# Nanobody variants against a Caudoviricetes coil-containing protein

Target, a coil-containing protein from unclassified Caudoviricetes: MSNEMTVKQATSLIQEKKAQVARMTSIFRAAKDDLALVQAATNSMIESGEIDLDAMEAIHNKAEQLKEVFAQITLETSMD

Starting nanobody, numbered sequentially along the chain: EVQLVESGGGLVQAGGSLRLSCVASGITISGQFVAWYRQPPGNERDWVATIISKYTVYADSVKGRFTVSRDNAKNTLYLQMNSLEPEDTATYYCWDSDNQIWGQGTLVTVSS

Co-folded model of the target and the binder:
Amino acid sequence: MSNEMTVKQATSLIQEKKAQVARMTSIFRAAKDDLALVQAATNSMIESGEIDLDAMEAIHNKAEQLKEVFAQITLETSMD
Amino acid sequence: EVQLVESGGGLVQAGGSLRLSCVASGITISGQFVAWYRQPPGNERDWVATIISKYTVYADSVKGRFTVSRDNAKNTLYLQMNSLEPEDTATYYCWDSDNQIWGQGTLVTVSS
Repeated sequence: MSNEMTVKQATSLIQEKKAQVARMTSIFRAAKDDLALVQAATNSMIESGEIDLDAMEAIHNKAEQLKEVFAQITLETSMD
Repeated sequence: EVQLVESGGGLVQAGGSLRLSCVASGITISGQFVAWYRQPPGNERDWVATIISKYTVYADSVKGRFTVSRDNAKNTLYLQMNSLEPEDTATYYCWDSDNQIWGQGTLVTVSS
């Protein structure tokens, strides 16, 4: 069996990869904004000496979400 | 079903004020990263402000004029816009970063 791809198959794969990159780019841009807020909130808690447990829980959940994003990206890129 | 619905937009004179609302359903926004964005006519969507708990970050262009607040009992995010300028004319969108959900937007027009 030939490993050669048809032009149609290659075009479809390229469009899938473009869509994947666009999704990842959007996720990274949103994550950058969220991390800026995390930094501001943690700096404020450090300066005041007060801890906001609701904010800490939200930050923890965001960190778990980002870990899942990295795991998905690693899986998708390693399979290529 | 998860929804964000913005309201409160309209026509206002330069120097005036408006308060926008973003009502969430199907999710609870009090523990999430929620943001306001705006899209001026014919331009790309710009970040305005982000809130988590009581902590907020503002774009330089709106700092000191806009205030984000939240009413957890109503599951609603607010944007208080003061000292409005014609450059603030845009469709304003609520964004829930954790669920990746946009609202439909509300139009604000600031006349000179």

All structures and outcomes here are computer predictions, with nothing measured in the lab.

1. With I51Y + S53M + Y55H in place, predicted binding is weaker than for the starting design. In CDR2, I51 only grazes target L37, S53 hydrogen-bonds to target D52, and Y55 lies against target A41, S44, M45, D52 and A55. Methionine lacks serine's hydroxyl and histidine offers a smaller ring, but the variant has no reliable pose to show which edit matters.

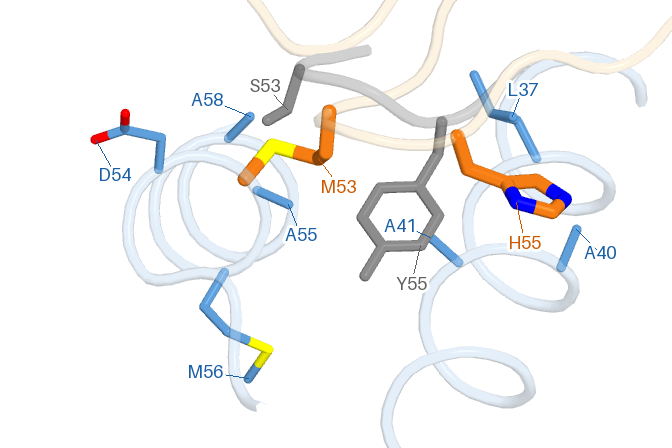
Y55H and S53M overlaid on the earlier pose near target A41, D54 and A55, with old side chains gray, new ones orange and target residues blue. Dashes in these pictures mark polar contacts in a single prediction; the text follows the consensus of the predictions, so the two can differ.

2. For F33Y, predicted affinity is lower than for the best design so far. F33 in CDR1 nestles among target D34, L37, V38, A58 and K62. The variant's placement is uncertain, but the added hydroxyl may be hard to bury in this largely nonpolar patch.

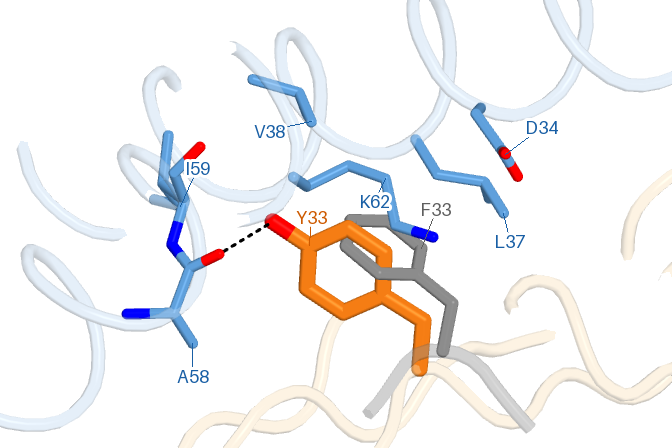
F33Y with target D34, L37, V38, A58, I59 and K62.

3. G31K + F33V + D98Y is predicted to underperform the best design so far. G31 hardly reaches target A58, while D98 in CDR3 forms a salt bridge with target K62 and a backbone hydrogen bond to target Q65. No dependable pose emerges. Losing the F33 ring or the D98 charge could each contribute.

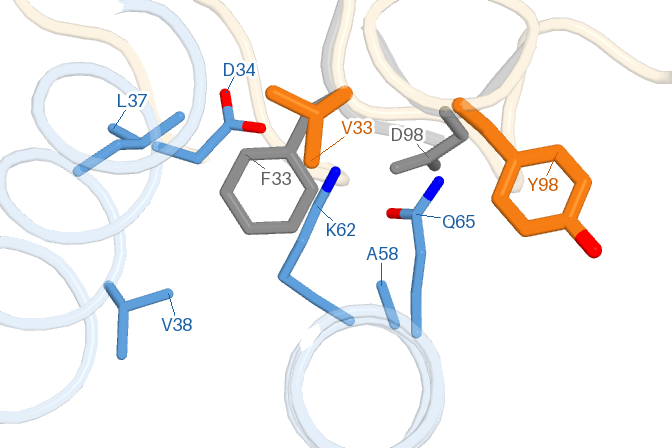
F33V and D98Y overlaid on the earlier pose near target L37, V38, K62 and Q65.

4. All told, the I52V variant is predicted to bind much more strongly, and it becomes the best design so far. In CDR2, I52 touches target L37 and A58, whereas valine keeps only L37. Binder S97 gains a backbone hydrogen bond to target Q65. The shorter side chain may let the nanobody settle more comfortably, though the contacts alone do not explain so large a gain.

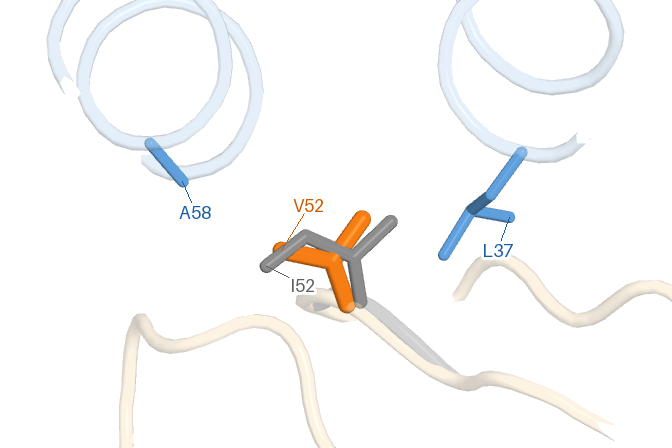
I52V with target L37 and A58.

5. With F33V + S53Y + V57W in place, predicted binding is far weaker than for the best design so far. The edits remove a ring that now also reaches target I59, and put bulky aromatics where S53 bonds to target D52 and V57 rests on target L37. A cavity and crowding are both plausible, but the pose is too uncertain to tell.

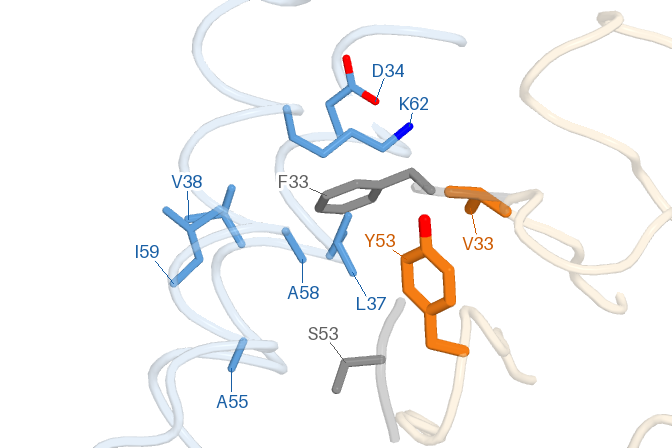
F33V and S53Y with target L37, V38, A55, A58 and I59.

6. For S53L + Y55Q + S97P, predicted affinity is much lower than for the best design so far. Gone are the Y55 ring and the hydroxyls of both serines, of which S53 bonds to target D52 and S97 to target D34 and K62. Proline also constrains the CDR3 backbone. The variant cannot be placed with confidence, and the three effects cannot be separated.

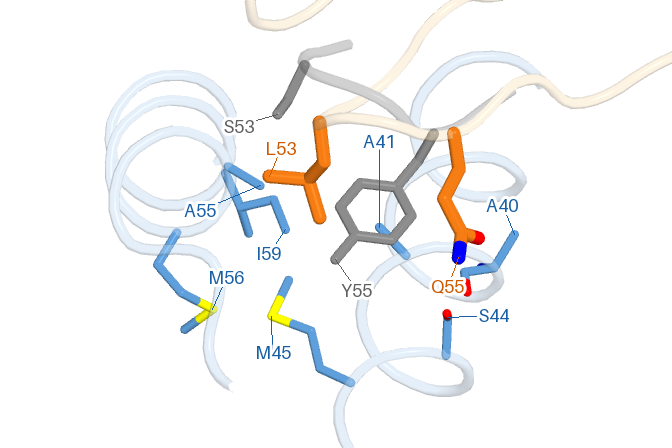
Y55Q and S53L overlaid on the earlier pose near target A41, S44, M45 and A55.

7. K54V is predicted to underperform the best design so far. Both lysine and valine at this CDR2 position only brush target D52, so the contacts do not explain the drop. Lysine's positive charge may help at a distance, since this part of the target is acidic.

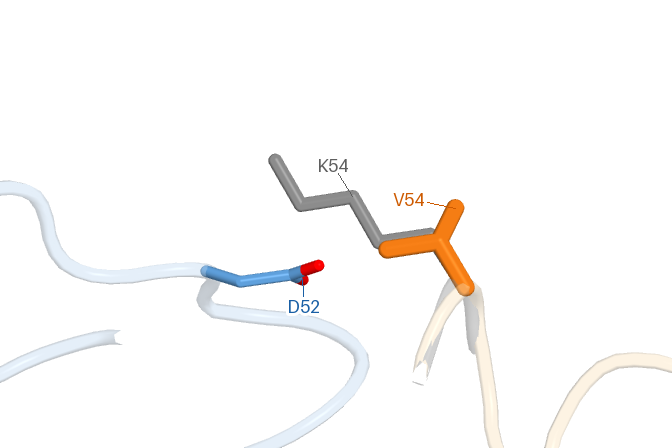
K54V with target D52.

8. All told, the T50I + V57I + S97G variant is predicted to bind much more weakly than the best design so far. T50 and V57 both lean on target L37, and enlarging the two together may crowd it. Glycine also removes the S97 hydroxyl and loosens CDR3. Without a credible pose, either explanation remains possible.

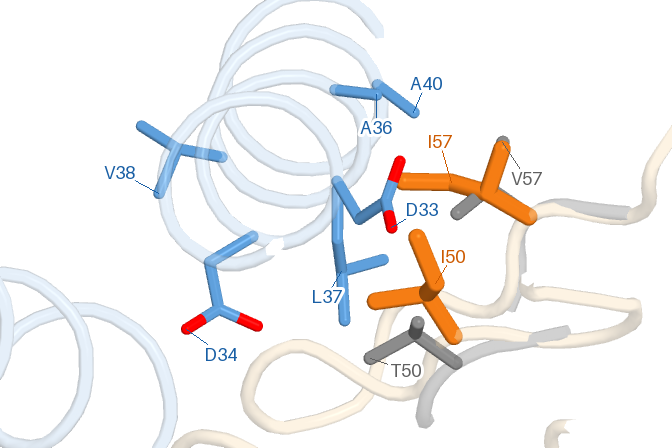
V57I and T50I overlaid on the earlier pose near target D33, A36 and L37.

9. With Y55R in place, predicted binding is far weaker than for the best design so far. Tyrosine spreads across target A41, S44, M45, D52 and A55, while the arginine variant finds no convincing pose. This single edit suggests that the patch suits a flat ring better than a flexible, charged chain, even with an aspartate nearby.

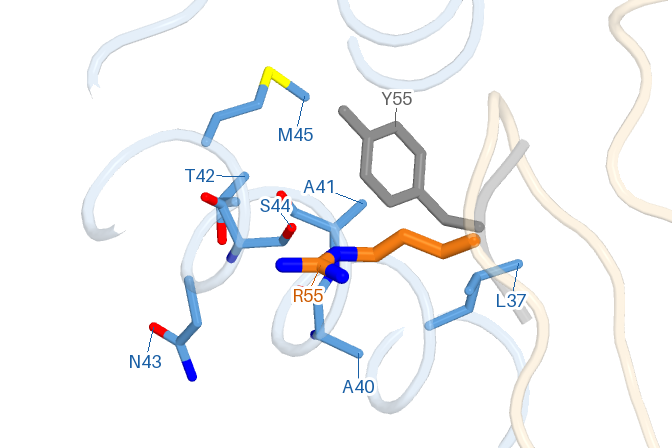
Y55R overlaid on the earlier pose near target A41, S44 and M45.

10. For S30R + G31L + V57R, predicted affinity is higher, and all three edits join I52V in the best design so far. In CDR1, S30 has no stable contact, but R30 forms a salt bridge with target D54, and L31 lies against target D54 and E57. R57 keeps target L37 and adds A36. These gains apparently outweigh three lost contacts: binder Y37 and W47 with target D33, and binder E44 with target R29. No single edit can take the credit.

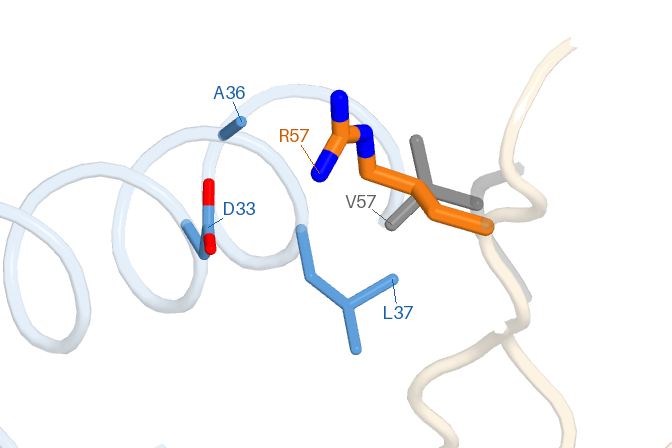
V57R with target D33, A36 and L37.

11. S53T + Y55F + D98L is predicted to fall far short of the best design so far. T53 and F55 keep their predecessors' contacts, including the hydrogen bond from position 53 to target D52. L98 touches target Q65 and L66 but loses the K62 salt bridge and the backbone bond to Q65. That makes D98L the likeliest cause, although it is not tested alone.

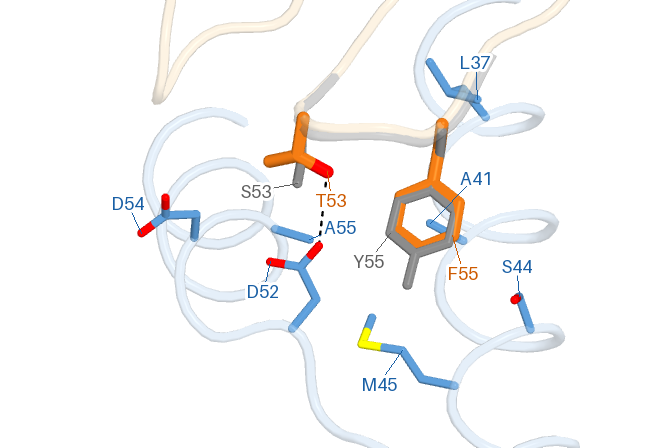
Y55F and S53T with target A41, S44, D52, D54 and A55.

12. All told, the V52D variant is predicted to bind much more weakly than the best design so far. Valine rests on target L37, and the aspartate variant has no trustworthy pose. Burying a negative charge against leucine is probably costly. Together with I52V, this suggests a site that needs a small, nonpolar side chain.

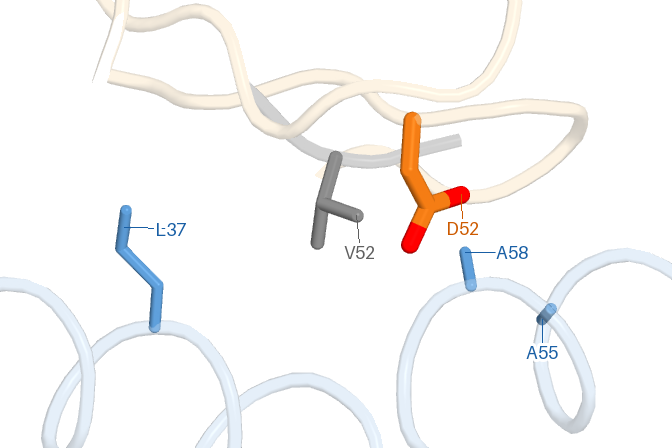
V52D with target L37, A55 and A58.

13. With I51V in place, predicted binding is about the same as for the best design so far, and the edit is not kept. Either side chain only skims target L37, which may explain the tolerance. Binder S97 recovers a hydrogen bond to target K62 without evident benefit.

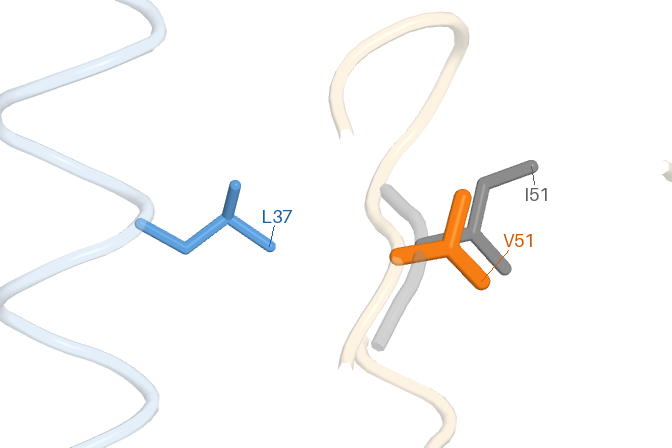
I51V with target L37.

14. For L31M + R57K + D98G, predicted affinity is much lower than for the best design so far. The first two edits are conservative, altering side chains that meet target D54 and E57, and A36 and L37, respectively. Glycine removes the charge that pairs with target K62, a plausible cause, but the pose is too doubtful to confirm it.

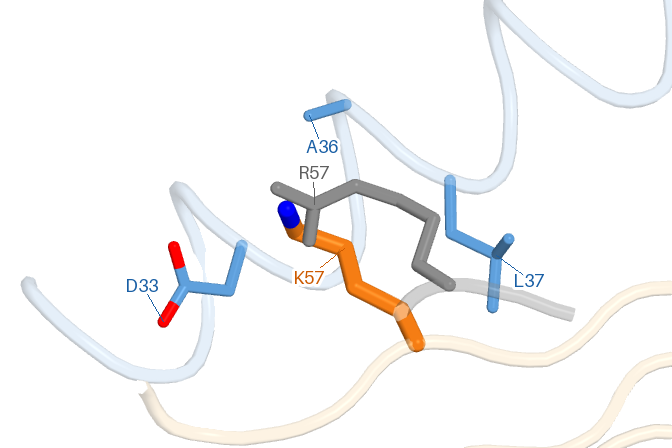
R57K with target D33, A36 and L37.

15. R30S + R57A + D98N is predicted to trail the best design so far by a wide margin. S30 gives up the salt bridge with target D54, and A57 loses target A36 and scarcely reaches L37. N98 hydrogen-bonds to target K62, as does S97, but neutral bonds seem unable to offset two lost salt bridges and reduced packing.

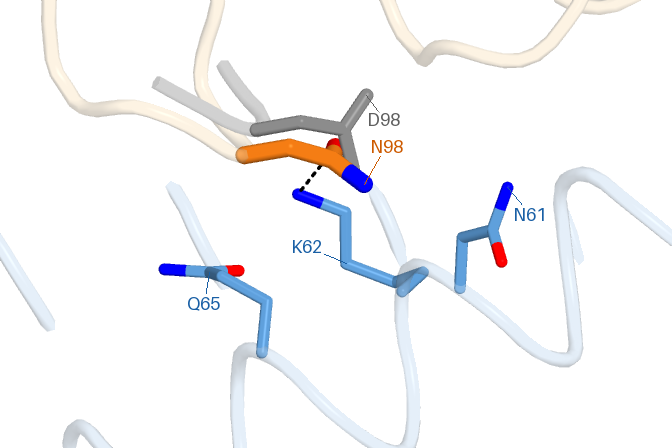
D98N with target N61, K62 and Q65.

16. All told, the D98E variant is predicted to bind more weakly than the best design so far. Glutamate keeps the charge but merely rests against target Q65, losing both the backbone bond to it and the salt bridge with target K62. Binder S97 bonds to K62 instead. Side-chain length therefore appears to matter as well as charge.

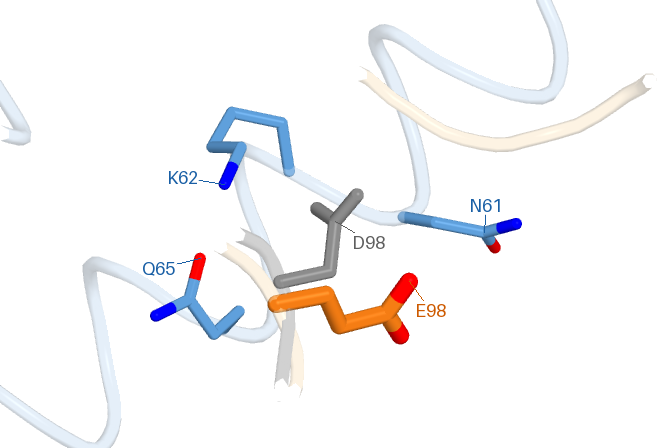
D98E with target N61, K62 and Q65.

The best design overall is variant 10, carrying S30R + G31L + I52V + V57R. It is predicted to bind far better than the starting design, with moderate confidence in the modelled interface.

Final sequence: EVQLVESGGGLVQAGGSLRLSCVASGITIRLQFVAWYRQPPGNERDWVATIVSKYTRYADSVKGRFTVSRDNAKNTLYLQMNSLEPEDTATYYCWDSDNQIWGQGTLVTVSS

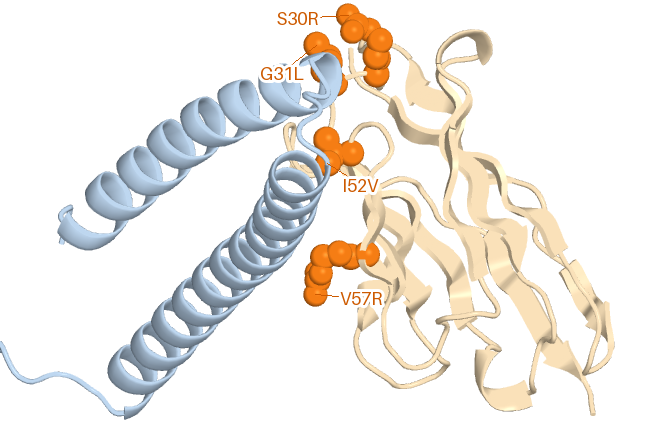
The whole final complex, with the target pale blue, the binder pale orange and side chains that differ from the start as orange spheres.

Against this mostly helical site, the predictions favor close nonpolar packing flanked by well-placed charges. Binder F33 covers target L37, V38, A58 and I59, with T50 and a small, nonpolar V52 also meeting L37. Binder Y55 supplies a ring over target A41, S44 and A55. Short polar side chains anchor the edges: binder S53 to target D52, S97 to target D34, and D98 to target K62 and Q65.

Near the acidic target stretch from D52 to E57, the predictions favor keeping binder K54 and adding R30 and L31, the latter two supported only as a group with R57. They disfavor a hydroxyl on the ring at binder position 33, a negative charge at 52, arginine at 55 and even glutamate at 98. Bulky replacements at 53 also fare poorly, though they are only tried alongside other edits.